Recognition of Gifsy-1 prophage VtaK by a minibinder

The target is VtaK, a protein of the bacterial prophage Gifsy-1. Its binding site consists mainly of beta strands, including one at the start of the chain, bordered by loops and helical residues.

Target sequence, possibly one domain of the protein: MALVHSHPGGQPYLSDVDRRLQVQSDLPWWLVCAGQVHKFRCVPHLTGRQFKHGVFDCYTLFRDAYHLAGIDMPDFHRDDDWWRHGDNLYLDNLETTGFYRVSAASAQPGDVLICCFGSSVPNHAAIYCGDGELLHHIPEQLSKRERYTDKWQRRTHSIWRHRAWREFAFTGICNDFAAASACR

Starting binder, 66 residues: QNIRRYEVTIIVLDRRGRLRRVDGRVEKDDDNRVRIIFEHDGRTRVISFRGEIDLDEPLIILILLD

In silico complex, binder last:
């Protein structure tokens, strides 16, 4: 079963009302915009996720956020603590999945912050939201937006942008923030 | 050039979240041109797009009207 919604003249991203209804329905949605169909699987709201490695973790959050922004990311199998085994999952795969590095001075909403927590190998990904905020999911915490403080900045190894990122793509992510805020 | 027709269950979801079943169908050609054709409020409505959709099993389509 799929829900079809039409945005004649709008942007190809789900609105806050759309996201609220999608999460309530637990259905895939087909958004028709400018004669094209955009398919959105039902992902959980980006904030408030309980951490479970391989199911709801920093990569799953990143992949689901990018899905709402209209960019499909692969689902990588990953062992617990993959960085301890010498694997460099983020740095080895970012360019082949369409990302390129950007400077901190040029950071914009939607850029990916690749971070090191307790390791010289980057082991965490967060999404820059603009205005000094980031979206992240750390073990034993709910996923959340947080201030991009000096603590986070010192742990930032590199910042990356997707080649397919569209000017208004952050709208899909921001609309989910609004939809989640309206829920009790 | 070849148009396939699919009988589907179509349900319209209004802005208040109310569901109503309506008469309709899906037409798809070999170029992935799709038309969802349905009756709502005494009018025939058409949603048209190009894209791959899987119609190999019974499908329920929920339509959210603006």
């Amino acid at each position: 079963m799929a829900l079809v919604h039409s945005h004649p003249g709008g942007q190809p991203y789900l609105s806050d009302v759309d996201r609220r209804l999608q999460v309530q329905s637990d259905l895939p949605w087909w958004l028709v915009c400018a004669g094209q169909v955009h398919k959105f699987r039902c992902v959980p709201h980006l904030t408030g996720r309980q951490f479970k490695h391989g199911v709801f973790d920093c990569y799953t959050l990143f992949r689901d956020a990018y899905h709402l922004a209209g960019i499909d990311m692969p689902d990588f199998h990953r062992d617990d603590d993959w960085w301890r085994h010498g694997d460099n999952l983020y740095l080895d795969n970012l360019e082949t999945t369409g990302f390129y590095r950007v400077s901190a001075a040029s950071a914009q909403p939607g850029d990916v912050l690749i971070c090191c927590f307790g390791s010289s190998v980057p082991n965490h990904a967060a999404i820059y939201c603009g205005d000094g905020e980031l979206l992240h999911h750390i073990p034993e915490q709910l996923s959340k937006r947080e201030r991009y403080t000096d603590k986070w900045q010192r742990r930032t190894h590199s910042i990356w942008r997707h080649r397919a990122w569209r000017e208004f793509a952050f709208t899909g992510i921001c609309n989910d923030f609004a939809a989640a805020s309206a829920c009790r | 050039q070849n148009i396939r027709r699919y009988e589907v269950t179509i349900i319209v979801l209004d802005r208040r979240g109310r569901l109503r079943r309506v008469d309709g169908r899906v037409e798809k050609d070999d170029d992935n041109r799709v038309r969802i054709i349905f009756e709502h409020d005494g009018r025939t409505r058409v949603i048209s797009f190009r894209g791959e959709i899987d119609l190999d099993e019974p499908l329920i389509i929920l339509i959210l009207l603006d």

At the outset, binder residues 60 to 64 pair with the backbone of target Ala2 and Val4, while binder Ile47 and Phe49 rest against target Val32. All structures and changes in binding described here come from computation, not laboratory measurement. Each design is built on and compared with the best so far, called the working design.

L13F/R50D/L59A/I60M, when placed in the starting binder, leaves predicted binding about where it was. Binder Phe13 packs against target Leu3 and binder Arg15 gains a salt bridge to target Asp18, but position 60 loses its backbone hydrogen bond to target Ala2. Gains and losses may cancel, and the starting binder remains the working design.

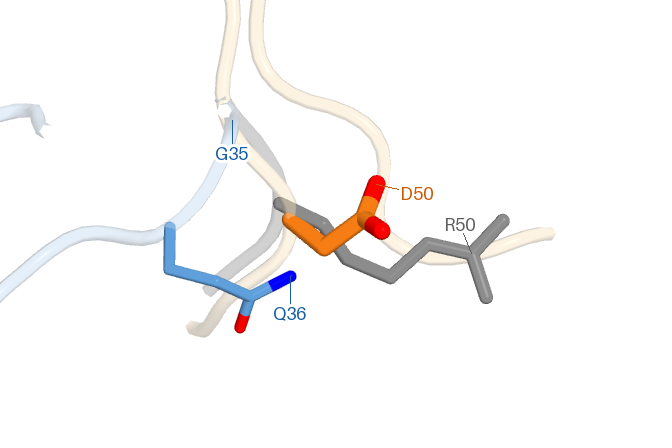
R50D beside target Gly35 and Gln36, with the old side chain gray, the new one orange and target residues blue. These views use one predicted model apiece and draw its polar contacts as dashes; a bond that most other predictions lack is treated as absent in the text.

The binder is altered by G51W/E52I/D66Y. Its predicted grip is thereby loosened. Previously, binder Gly51 grazed target Val37, Glu52 hydrogen bonded to target Lys39, and Asp66 brushed target His5 and Ser6. The variant cannot be placed reliably, so crowding by the aromatic side chains is only a guess. The mutations are dropped.

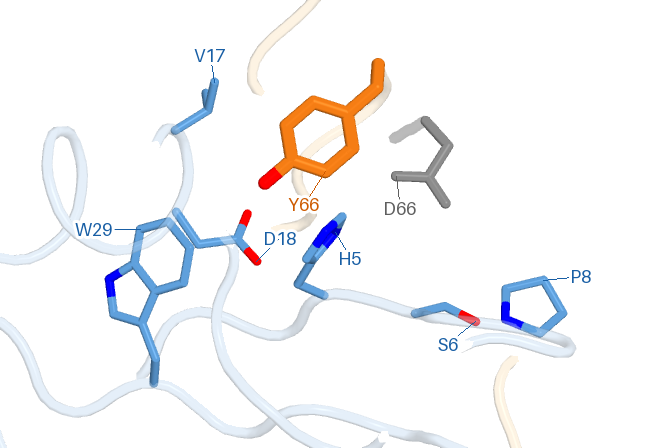
D66Y, laid onto the earlier design's pose, near target His5, Ser6, Pro8 and Asp18.

Next comes R50T/I61L/L62F/L64K. The predicted outcome is a gain of affinity. Binder Lys64 forms a salt bridge with target Asp18 and lies against target Leu21, as suits a charge carried on a long hydrocarbon stem. Binder Phe62 meets target Trp29, and the strand's backbone partners shift from target Ala2 and Val4 to Leu3 and His5. No single mutation can take the credit, and all four enter the working design.

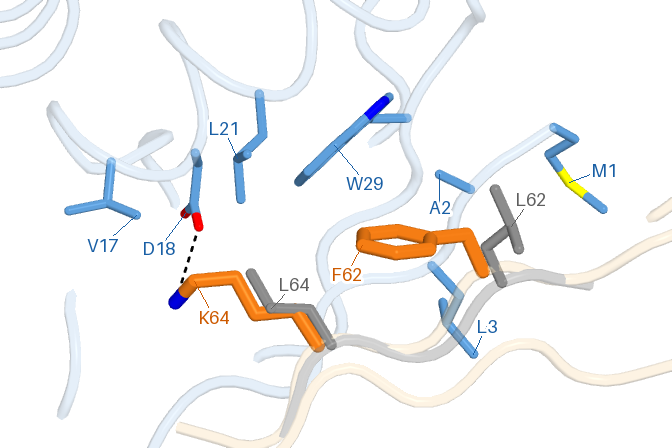
L64K and L62F with target Ala2, Leu3, Asp18, Leu21 and Trp29.

Bearing I53V, the binder is predicted to bind much more strongly. In this binder loop, isoleucine touched target Trp30, whereas valine reaches both Trp30 and Val37. Binder Ile36 and Ile47 also settle onto target Val4, and the strand pairs with target Ala2 and Val4 again. Removing one carbon apparently lets the hydrophobic face seat better. Val53 is kept.

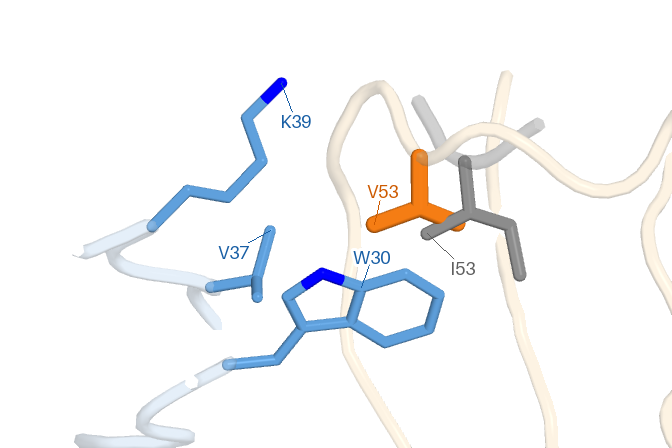
I53V beside target Trp30, Val37 and Lys39.

I36K/F49V/L61I, when placed in the working design, shifts predicted binding sharply for the worse. Binder Ile36 covered target Val4, Phe49 spanned target Val32, Gln36 and Val37, and Leu61 met target Trp30. No dependable pose emerges, but adding a charge and removing a ring plausibly spoil this largely nonpolar patch. The design is set aside.

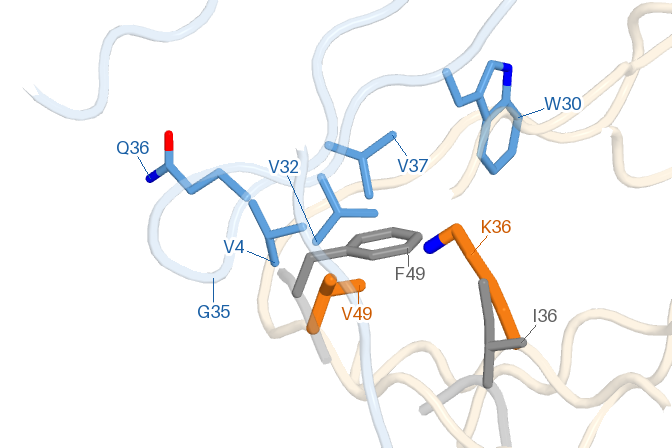
F49V and I36K with target Val4, Val32, Gln36 and Val37.

The binder is altered by F62M, and its modelled grip loosens. Methionine preserves the backbone bonds to target Ala2 and Val4 and the packing against Leu3, but lacks the ring's contact with target Leu27. That loss, or methionine's greater flexibility, may be the cost. Phe62 stays.

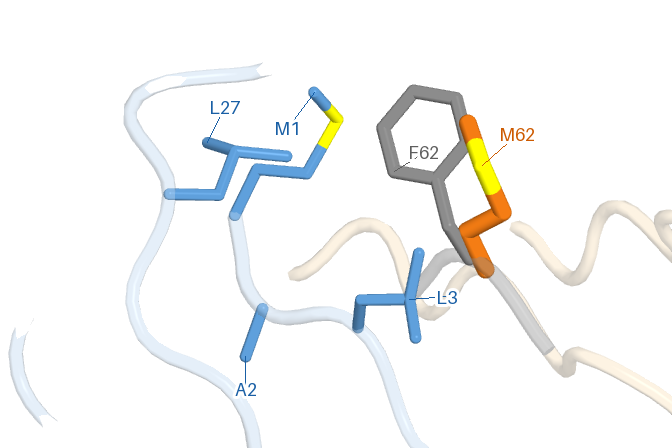
F62M near target Ala2, Leu3 and Leu27.

For I47M/S48D/K64D, the predicted outcome is a large loss of affinity. Binder Lys64 hydrogen bonded to target Val4 and His5, lay against Leu21 and Trp29, and paired with Asp18. Aspartate merely grazes His5, perhaps because it is short and repelled by Asp18. Binder position 47 also loses target Val4, and Phe62 its bond to target Ala2, so the blame may be shared. None of the mutations is kept.

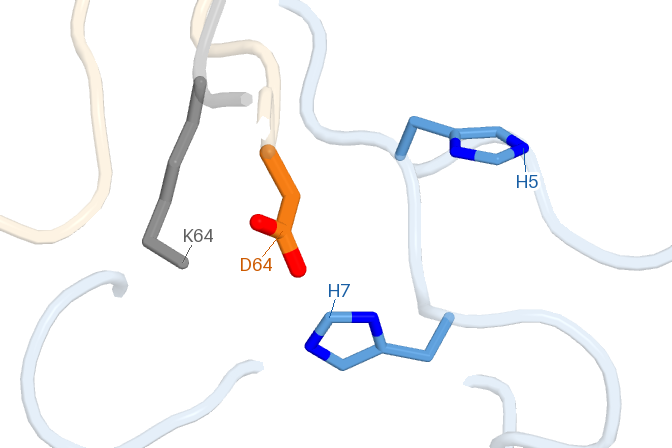
K64D near target His5 and His7, with the old binder laid onto the new pose.

Bearing L55P, the binder is expected to bind far less strongly. Binder Leu55 leaned on target Trp30; proline makes no lasting contact, and binder Val53 loses target Val37. Proline's constrained backbone probably reshapes the loop that presents both residues. Leu55 is retained.

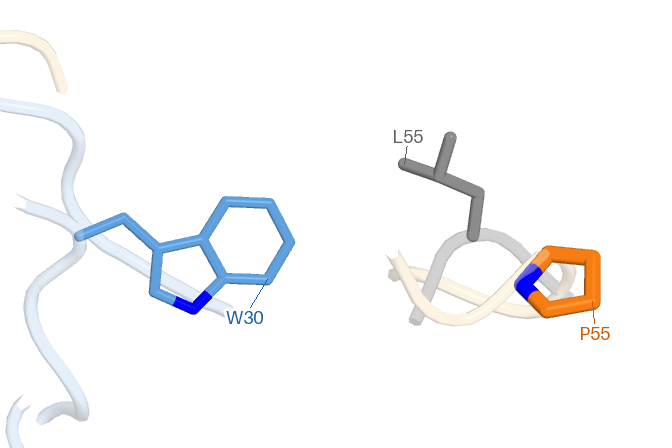
L55P beside target Trp30.

F49V/E52P/D66G, introduced into the working design, shifts computed binding very unfavorably. It replaces the binder's ring over target Val32 and Val37 and the residue bonded to target Lys39, and the resulting pose is too uncertain to interpret. The design is discarded. Both designs containing F49V fare badly, which suggests that the ring matters, although neither isolates it.

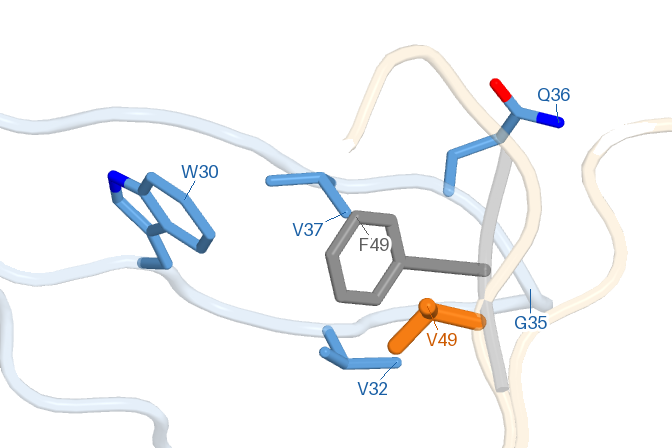
F49V with target Trp30, Val32, Gln36 and Val37.

The binder is altered by I60S/F62L/D66N. Its predicted grip is thereby tightened. Binder Ser60 and Leu62 maintain the strand's backbone bonds, while Asn66 lightly touches target His5, Ser6 and Pro8. The contact with target Leu27 and the salt bridge from binder Lys64 to target Asp18 both disappear, so neither seems essential. The contacts do not readily explain the gain. All three mutations are carried forward.

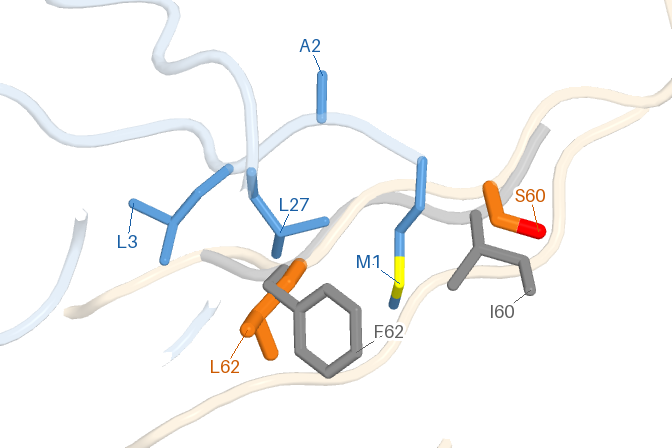
F62L and I60S with target Met1, Ala2, Leu3 and Leu27.

The next mutation is V8R. The prediction is a large loss of affinity. Neither side chain has a steady target contact, yet binder Ile36 and Ile47 leave target Val4, and binder Val53 leaves target Val37. New backbone bonds to target Leu3 evidently do not compensate. Arginine may disturb the binder's own fold, and Val8 stays.

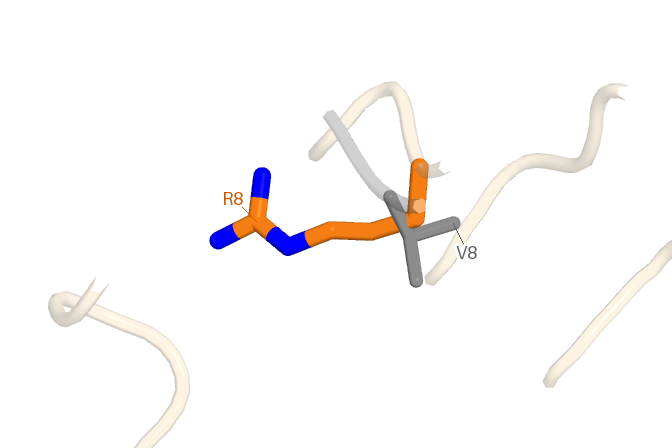
V8R, with the old binder laid onto the new pose and no target residue close enough to draw.

With D23R, the binder is predicted to bind much less strongly. This loop position has no stable contact with the target before or after. Binder Lys64 regains its salt bridge to target Asp18, while binder Leu61 loses target Val4. The effect is presumably indirect, and the mutation is rejected.

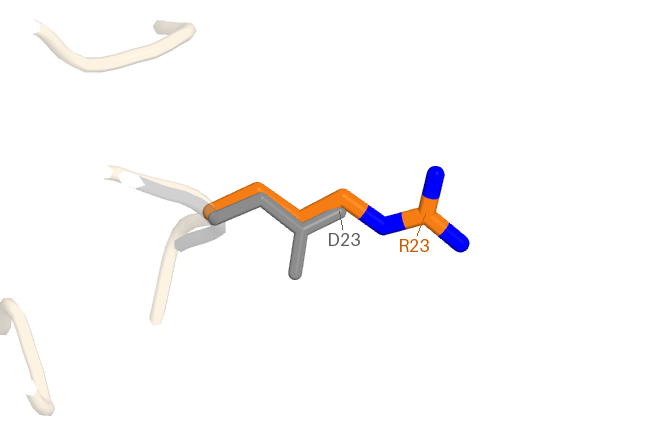
D23R, with no target residue near enough to show.

Y6R, when placed in the working design, shifts modelled binding steeply downward. Neither residue engages the target from this spot in the binder's first strand. Nevertheless, binder Val53, Leu55 and Leu61 lose target Val37, Trp30 and Val4, respectively, even as the salt bridge returns. Tyr6 may support the fold behind these contacts, and it is retained.

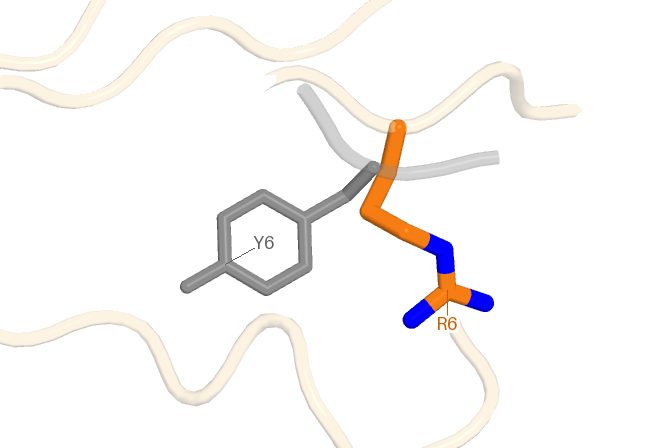
Y6R, too far from the target for any of its residues to be drawn.

The binder is altered by N2R/I11F/F38Y, and its computed grip tightens. Binder Ile11 only skimmed target Met1, whereas phenylalanine packs against it, a common pairing of an aromatic ring with methionine. Binder Arg2 and Tyr38 make no persistent target contact but could contribute indirectly. All three join the working design.

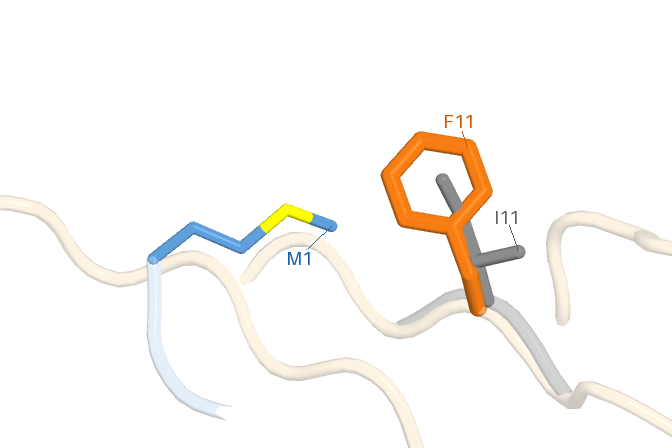
I11F beside target Met1.

For V53Y, the predicted outcome is a large drop in affinity. Tyrosine still touches target Trp30 but loses Val37. Binder Leu55 also parts from Trp30, and binder Lys64 loses its hydrogen bond to target His5. Since valine outperforms both isoleucine and tyrosine, space here appears limited. Val53 stays.

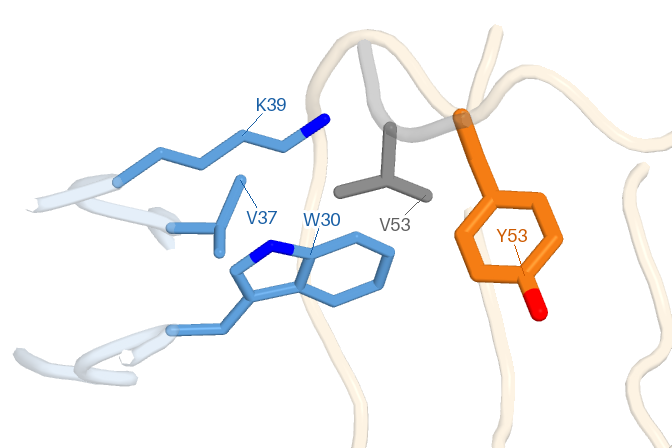
V53Y with target Trp30, Val37 and Lys39.

The best design overall carries N2R/I11F/F38Y/R50T/I53V/I60S/I61L/L64K/D66N. It is predicted to bind far better than the starting binder, with a confidently modelled interface.

Final sequence: QRIRRYEVTIFVLDRRGRLRRVDGRVEKDDDNRVRIIYEHDGRTRVISFTGEVDLDEPLSLLIKLN

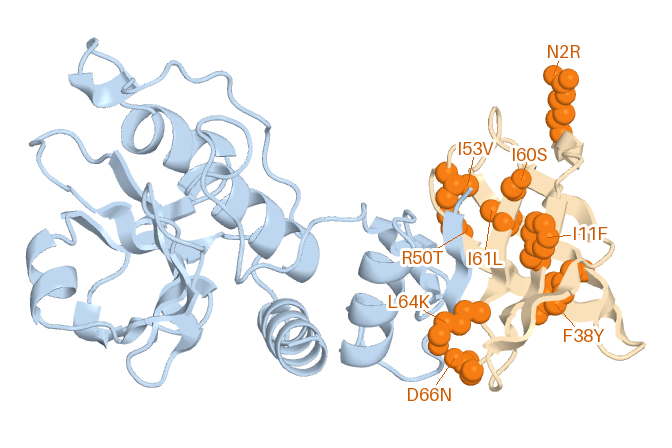
The final complex, with the target pale blue, the binder pale orange and side chains that differ from the start as orange spheres.

The predictions favor a binder that pairs with the target's backbone in two places: binder residues 60, 62 and 64 with target Ala2 and Val4, and binder residue 50 with target Gly35 and Val37. Between these, they favor nonpolar cover over target Val4, Trp30, Val32 and Val37. The binder supplies it with aliphatic side chains at 36, 47, 55 and 61, probably a ring at 49, and, most clearly, a small branched valine at 53. At the margins, the favored designs have phenylalanine at 11, leucine or phenylalanine at 62, and lysine at 64, whose salt bridge appears dispensable.

The predictions argue against bulk at binder position 53, proline at 55, methionine at 62 and, less certainly, lysine at 36 or aspartate at 64. They also disfavor arginine at 6, 8 and 23, where it erodes the modelled hydrophobic packing without itself engaging the target.